Mutations in an antibody Fv against a phospholipid transport system transporter-binding protein

The target was the phospholipid transport system transporter-binding protein from unclassified Candidatus Kentron, or possibly one domain of it.

Target sequence (residues cited without a prefix): MTETVANADLRAAGQGKFSLSGELTFASVPYLWRKGKYPFPDADRVALDLGEVTHSDSAGLALMLEWLRQSRIRSAALEFRNVPKQMLSLARTAGIDSLLRPSEPRINHPPMRKS

Starting Fv (heavy chain H: and light chain L:, each numbered sequentially): VH: QVQLVQSGAEVKKPGSSVKVSCKASGGSITDDVIGWVRQAPGQGLEWVGSVMVFPGVANYARKFQGRVTITADKSSNIAYMELTSLRFEDTAVYYCARVGLTFDDRKGRVIDYFLDVWGQGTTVTVSS VL: QSALTQPPSASGSPGQSVTISCTGTYNDGDRYARVSWYQQHAGKVPKLMIFEDSKRPSGVPDRFSGSKSGNTASLTVSGLQAEDEADYYCSSFDFALPQFVFGGGTKLTVL

Structure prediction before any mutation:
């Protein structure tokens, strides 16, 4: 009998790169959440490849937003790469699709900071 | 040990709303999923829906979509279920329950979900 | 989606064994979690008796045992006692919905 599972797997790919695969849903996100509020190392930049995410619901989006929030607390740049079309469509319906796009590179001009 | 204590019995008229609370003690439910199950008189158990307490994301059975809202307040350790546009057939005992899980860390997957801690139930009677 | 099918009733005499079946309608190993069983005495709250097909929570007597073969899960109550008279529900989590699904329940009568 094949075991029934909710698959959501986060893997290190070296040099601050990570890959997330499977489904990011109400069925799988509680597992990921239990592994820790921010699973990435203390690094200035983290790249998270979402290309093998097969499906997401609002729980998956909520997890990505929380990890983004935590990266800002740590003064880290969390970048999402290869975000699936289904996930972008869901994010656009919720008005948050811009948060899943890579940040533009920073140069020394003052668009966002006052300090 | 986490315990779930629910609000008291309610008598409601058709077309009105009810909001049932589910307070946890003996531990935080911040990392938990709280589900809601109802049982009409003489009937079996019926799933209503659930909320991941953090980040507050809920999921509802199709039958209740549009009439139910399930929420949680992690700071007070309380989950809520609100059911609107009440009908006579909504007369039931409503239970909250904590969703337990087991998982395989090496494979990054959930093996099982189950309802390990139950509230005492809240009787909702819809009567004219 | 799929229903879990239980017999509506079962009975046995004190000291005997009774087995209650729970059959799913889908053979999809990726979609459904393991089976859990709940005991409910009349007027009382359900209590988890079995999870992961065959595991007992602390405090559940070992005369309650669970098994699963194919699409059929079984709860066996051995050494039947009067206090075992209750309704018994099987349940599984449907990962695709995602939601819990319950069987219709089995009323166990101790003769």
């Amino acid at each position: 009998m094949t075991e029934t599972v909710a698959n959501a797997d986060l893997r290190a790919a070296g040099q601050g790169k990570f890959s997330l695969s499977g489904e990011l849903t109400f069925a799988s996100v509680p597992y990921l959440w239990r592994k820790g509020k921010y699973p990435f190392p203390d690094a200035d930049r983290v790249a998270l490849d979402l290309g093998e995410v097969t499906h997401s619901d609002s729980a998956g989006l909520a997890l990505m937003l929380e990890w983004l929030r935590q990266s800002r607390i740590r003064s880290a740049a969390l970048e999402f790469r290869n975000v699936p079309k289904q996930m972008l469509s869901l994010a656009r319906t919720a008005g948050i699709d811009s948060l899943l796009r890579p940040s533009e590179p920073r140069i020394n001009h003052p668009p966002m900071r006052k300090s | 040990q986490v315990q779930l204590v629910q609000s008291g019995a309610e008598v409601k008229k058709p077309g009105s709303s009810v909001k049932v609370s589910c307070k946890a003690s003996g531990g935080s439910i911040t990392d938990d999923v709280i589900g809601w199950v109802r049982q009409a008189p003489g009937q079996g158990l019926e799933w209503v829906g659930s909320v991941m307490v953090f980040p507050g994301v809920a999921n509802y059975a199709r039958k209740f979509q549009g009439r139910v809202t399930i929420t949680a307040d992690k700071s007070s350790n309380i989950a809520y279920m609100e059911l609107t546009s009440l009908r006579f057939e909504d007369t039931a005992v409503y239970y909250c329950a904590r969703v337990g899980l087991t998982f395989d860390d090496r494979k990054g997957r959930v093996i099982d979900y189950f309802l390990d801690v139950w509230g005492q139930g809240t009787t909702v009677t819809v009567s004219s | 989606q799929s229903a879990l099918t239980q017999p509506p009733s079962a009975s046995g005499s004190p000291g005997q064994s009774v087995t209650i079946s729970c059959t799913g309608t889908y053979n999809d190993g990726d979609r459904y979690a393991r089976v859990s069983w709940y005991q409910q005495h009349a007027g009382k709250v359900p209590k988890l008796m079995i999870f992961e097909d065959s595991k007992r929570p602390s405090g559940v007597p070992d005369r309650f045992s669970g098994s699963k073969s194919g699409n059929t899960a079984s709860l066996t109550v051995s050494g039947l006692q009067a206090e075992d008279e209750a309704d018994y529900y099987c349940s599984s989590f449907d990962f695709a919905l995602p939601q819990f699904v319950f069987g219709g329940g089995t009323k166990l009568t101790v003769l």

All structures were computed, and every effect described rests on a model's assessment of the predicted interface rather than on a measurement.

Round 1 combined H:V57Y in CDR-H2 with H:D104E in CDR-H3, and predicted affinity was lower than for the starting design. H:V57 had rested against F26, S58 and A59, while H:D104 had only grazed Y31. The variant could not be placed reliably on the target, leaving its contacts unknown. Tyrosine may have been too large for the valine site, but the two mutations were not separated. The starting Fv remained the working design.

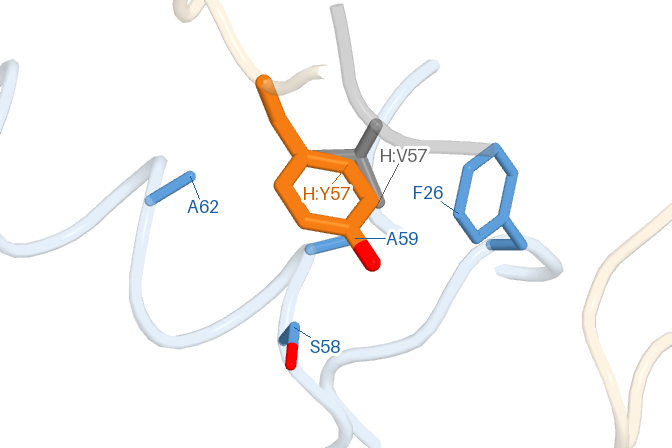
H:V57Y near F26, S58, A59 and A62, with the old side chain in gray, the new one in orange and target residues in blue. The close-ups each come from a single predicted structure, whose polar contacts are dashed; the description keeps to bonds found in a majority of the models.

Round 2 tested L:G29V in CDR-L1, which left predicted affinity about the same and was not kept. The glycine backbone had hydrogen-bonded to T4, whereas valine made no consistent contact. L:Y32 and L:F95 also lost contact with T4, although L:D30 now lay against it. This stretch of the target's N-terminus appeared to tolerate more than one arrangement.

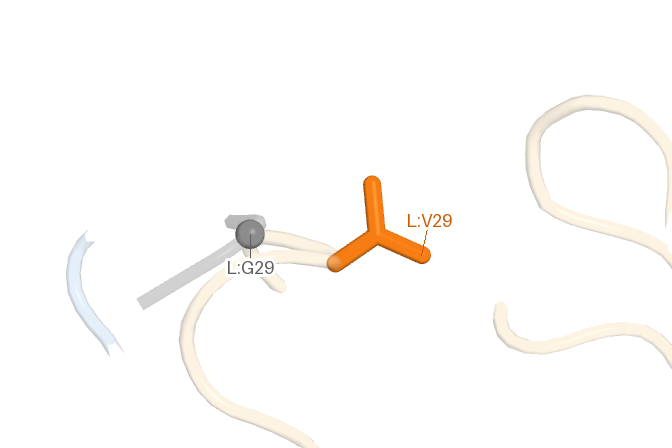
L:G29V, with the old binder superposed on the new pose and no target residue near enough to draw.

In round 3, H:G108S and H:Y113H were introduced together in CDR-H3, and the variant was predicted to bind far more tightly. H:S108 kept the backbone hydrogen bond to A8, added a hydrogen bond to D9 and packed against D9 and Y31. H:H113, like the tyrosine before it, lay against A27 and hydrogen-bonded to its backbone. A salt bridge formed between H:D105 and R34, while that between H:D31 and K37 was lost. Serine offers a small hydrogen-bond donor beside an acidic residue, and histidine makes the same contacts with a smaller ring, but neither could be credited alone. The double mutant became the working design.

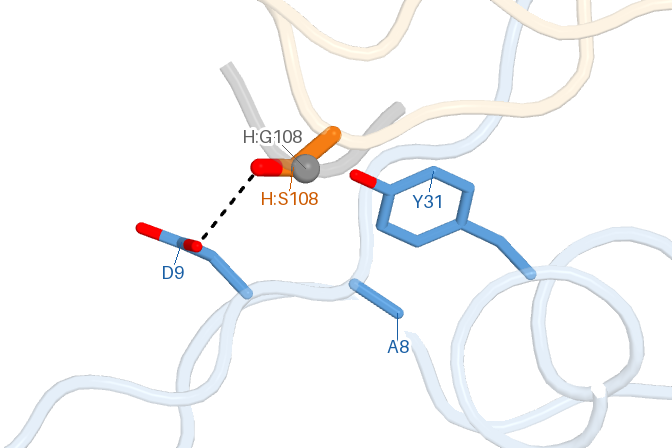
H:G108S with target residues A8, D9 and Y31.

Round 4 paired H:D104P with L:F95G in CDR-L3, and predicted affinity fell. Proline made fuller contact with Y31 than aspartate had. However, L:F95 had covered T4, V5, A6 and A27, a surface that glycine only brushed. The pose shifted, salt bridges rearranged and H:S108 lost its hydrogen bond to D9. Removal of the aromatic ring was a plausible cause, though proline may also have constrained CDR-H3. Both mutations were discarded.

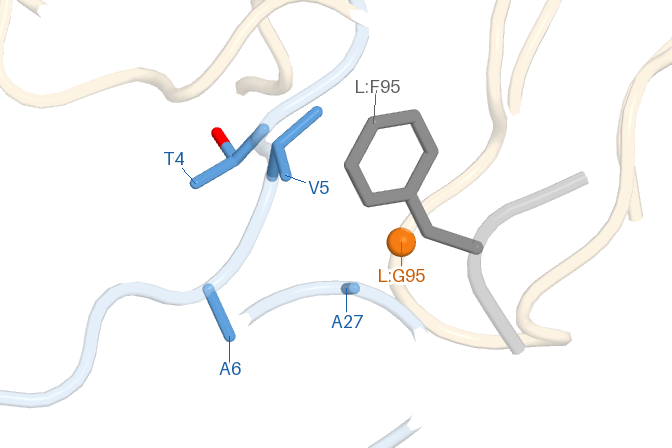
L:F95G with target residues T4, V5, A6 and A27.

Round 5 introduced H:F103A and H:K107P in CDR-H3, with little change in predicted affinity. H:F103 had contacted Y31 and R34, of which alanine reached only Y31, and proline lost the lysine's marginal contact with N7. In a shifted pose, the links from H:D105 to R34 and from H:S108 to D9 disappeared. New packing of H:V33 on P30, H:M52 on W33 and H:L101 on Y31 may have compensated. The working design was unchanged.

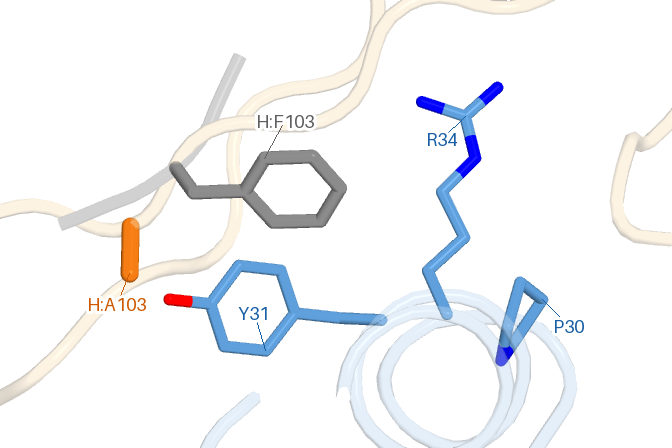
H:F103A with target residues P30, Y31 and R34.

The round 6 variant, carrying H:N59W in CDR-H2 and H:F103E, was predicted to bind far more weakly. Tryptophan kept the asparagine's contact with F26, reached A59 and hydrogen-bonded to D57. Glutamate hydrogen-bonded to Y31 but did not retain the contact with R34. Meanwhile, H:M52 and H:V57 both lost F26, although H:S50 gained it. The bulky indole may have disrupted packing around F26, but a cost from the new charge could not be excluded. Neither mutation was kept.

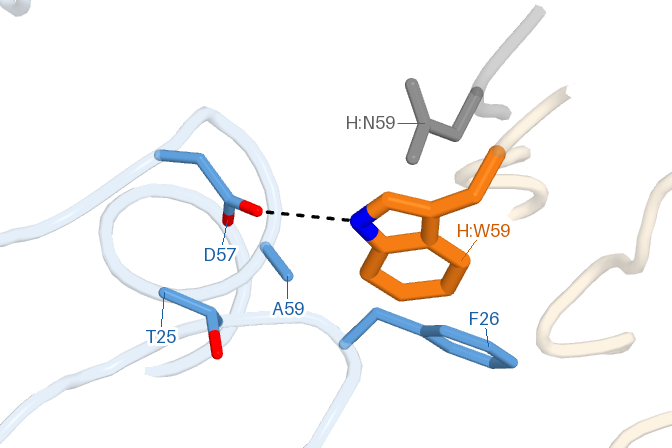
H:N59W with target residues T25, F26, D57 and A59.

Round 7 combined H:A58L in CDR-H2 with H:S108D, and predicted affinity was much lower. H:A58 had been at the margin of F26 and S58, while H:S108 had engaged A8, D9 and Y31. No dependable binding mode emerged for the variant, which was dropped. Repulsion between the new aspartate and D9 was one possible explanation, and crowding by leucine was another.

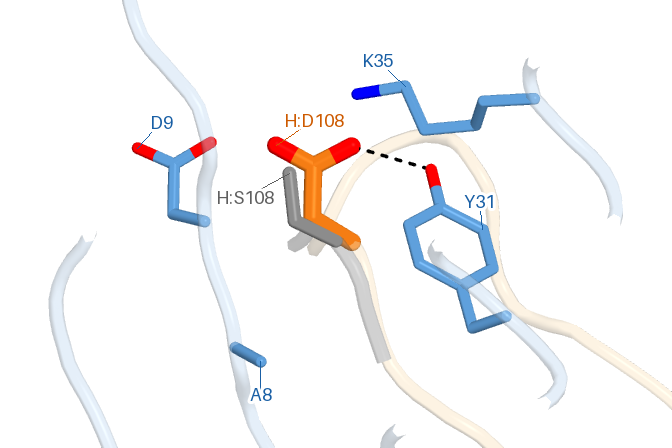
H:S108D with target residues A8, D9, Y31 and K35.

Round 8 tested L:P98H alone in CDR-L3, and the variant was predicted to bind much worse. Proline had contacted F26, and histidine reached both F26 and A27. H:D31 gained a hydrogen bond to W33, but H:H113 lost its packing and hydrogen bond with A27. This suggested that, in this setting, the larger side chain displaced a useful heavy-chain contact. The working design stayed as it was.

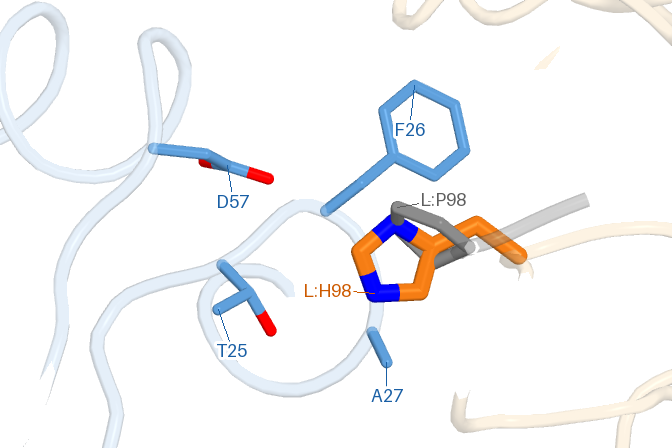
L:P98H with target residues T25, F26, A27 and D57.

In round 9, L:D30G in CDR-L1 was expected neither to help nor to hurt appreciably. Aspartate had only skimmed T2 and T4, and glycine made no lasting contact, consistent with a peripheral position. H:D31 regained its salt bridge to K37 and L:Y26 met M1, without evident net benefit. The mutation was not carried forward.

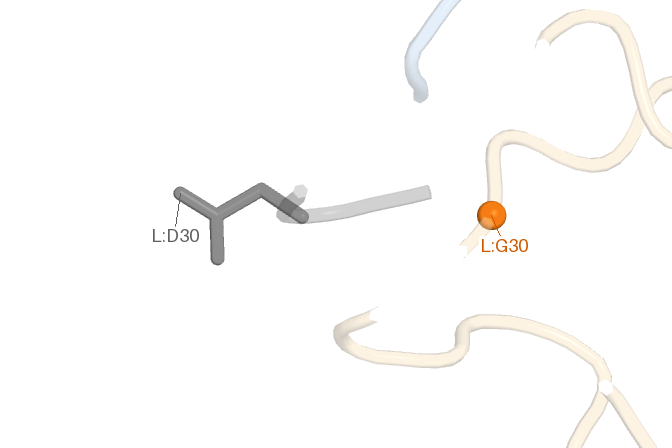
L:D30G, with the old binder superposed on the new pose and no target residue near enough to draw.

Round 10 paired H:F103S with L:F93W in CDR-L3, and predicted affinity fell sharply. H:F103 had lain against Y31 and R34, and L:F93 against A27, but the new pose was too uncertain to interpret. Because alanine had been tolerated at H:103, crowding by tryptophan near A27 was a reasonable suspicion, although the polar serine may have contributed. Both mutations were set aside.

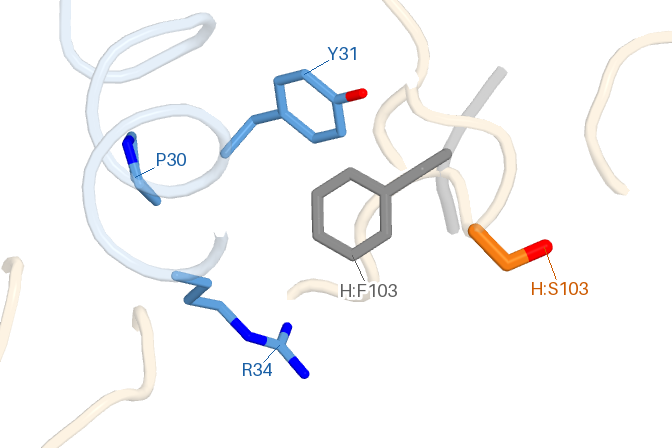
H:F103S with target residues P30, Y31 and R34.

With H:S108R and L:P98Y, the round 11 variant was predicted to bind far worse. Arginine formed a salt bridge with D9 but lacked the serine's backbone hydrogen bond to A8, while tyrosine contacted F26 as proline had. Despite some new contacts elsewhere, L:R34 lost its salt bridge to E3 and H:H113 again separated from A27. The resemblance to round 8 pointed to the larger residue at L:98, without clearing the arginine. The pair was not retained.

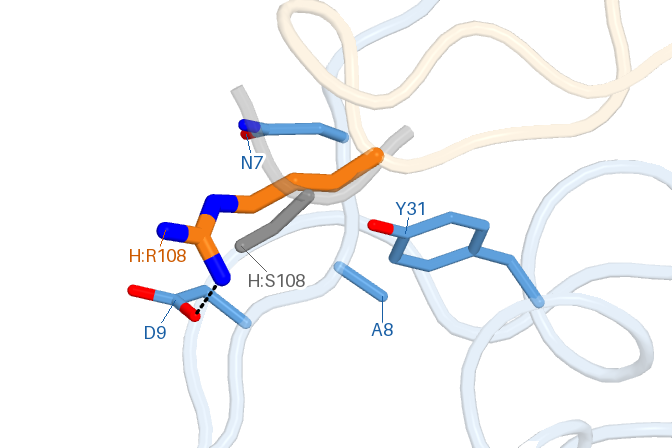
H:S108R with target residues N7, A8, D9 and Y31.

Round 12 tested H:F103A by itself, and predicted affinity was essentially unchanged. As in round 5, alanine kept Y31 but not R34, the pose shifted, and H:D105 and H:S108 released R34 and D9, respectively. H:V33 gained contact with P30 and H:L101 with Y31. The phenyl ring therefore appeared dispensable, but the mutation was not adopted.

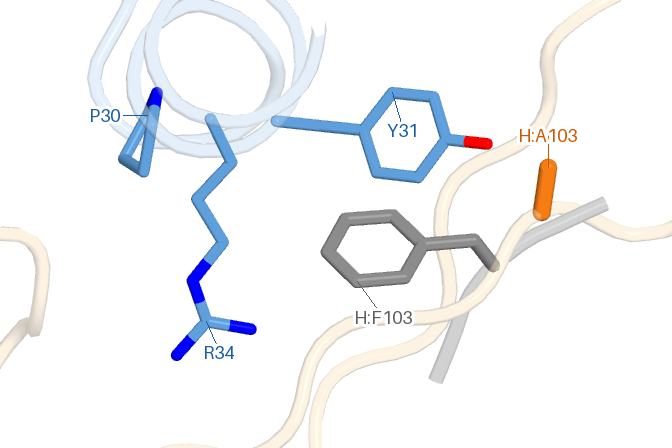
H:F103A beside P30, Y31 and R34 of the target.

Round 13 combined H:P55F in CDR-H2 with L:P98H, and predicted affinity rose. H:P55 had scarcely reached A62, whereas phenylalanine packed against W33, A62, L63 and E66 on the target's helices. L:H98 extended the proline's contact with F26 to T25 and A27, and this time H:H113 stayed on A27, although L:F93 lost it. H:D31 also bonded to W33 and K37. Since this variant differed from that of round 8 only by H:P55F, phenylalanine accounted for the difference between them, probably by covering a largely hydrophobic patch. Whether L:H98 added anything remained unknown. Both mutations entered the working design.

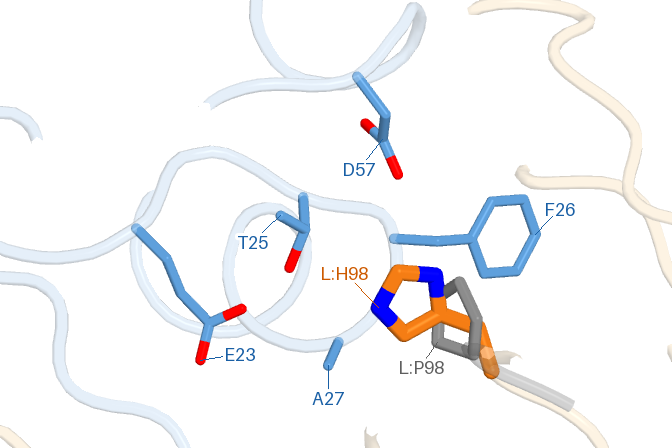
L:P98H with target residues E23, T25, F26, A27 and D57.

Round 14 introduced L:A96N in CDR-L3, and predicted affinity was higher. Neither alanine nor asparagine made persistent contact with the target, so direct interactions did not explain the result. In CDR-L1, L:R31 gained a salt bridge to E23 and a hydrogen bond to the V5 backbone, and L:R34 bonded to the T4 backbone. Elsewhere, H:V57 lost A59. Asparagine may have acted indirectly by repositioning the light-chain loops, and it was kept.

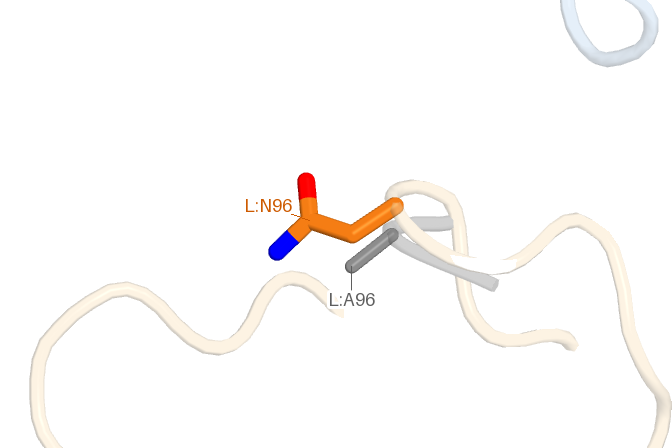
L:A96N, with no target residue near enough to draw.

The best design overall was that of round 14, carrying H:P55F, H:G108S, H:Y113H, L:A96N and L:P98H. It was predicted to bind far more tightly than the starting Fv, and its interface was modelled with confidence.

Final sequence: VH: QVQLVQSGAEVKKPGSSVKVSCKASGGSITDDVIGWVRQAPGQGLEWVGSVMVFFGVANYARKFQGRVTITADKSSNIAYMELTSLRFEDTAVYYCARVGLTFDDRKSRVIDHFLDVWGQGTTVTVSS VL: QSALTQPPSASGSPGQSVTISCTGTYNDGDRYARVSWYQQHAGKVPKLMIFEDSKRPSGVPDRFSGSKSGNTASLTVSGLQAEDEADYYCSSFDFNLHQFVFGGGTKLTVL

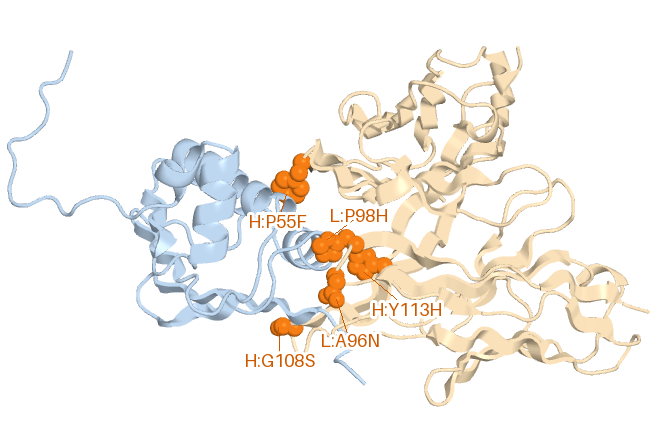
The final complex, with the target in pale blue, the binder in pale orange and side chains that differ from the start as orange spheres.

Taken together, the predictions favored an aromatic residue at H:55, beside H:F54, to cover W33, A62, L63 and E66, and moderately sized side chains at H:52, H:57 and H:59 around F26. In CDR-H3, they favored the combination of a small polar residue at H:108, backbone-bonded to A8, with histidine at H:113 bonded to A27, while H:L101 and H:V110 supplied nonpolar contact with Y31. The preferred design also had an aromatic ring at L:95 against the N-terminal segment, acidic H:31 and H:32 facing K37 and R34, arginines at L:31 and L:34 reaching E23 and T4, and asparagine at L:96. Positions H:103, L:29 and L:30 tolerated alanine, valine and glycine, respectively. On the less certain evidence of paired mutations, the predictions disfavored added bulk at H:57 to H:59 or L:93, a charge at H:108 and removal of the L:95 ring. A larger residue at L:98 was acceptable only alongside H:F55, where H:H113 kept its hold on A27.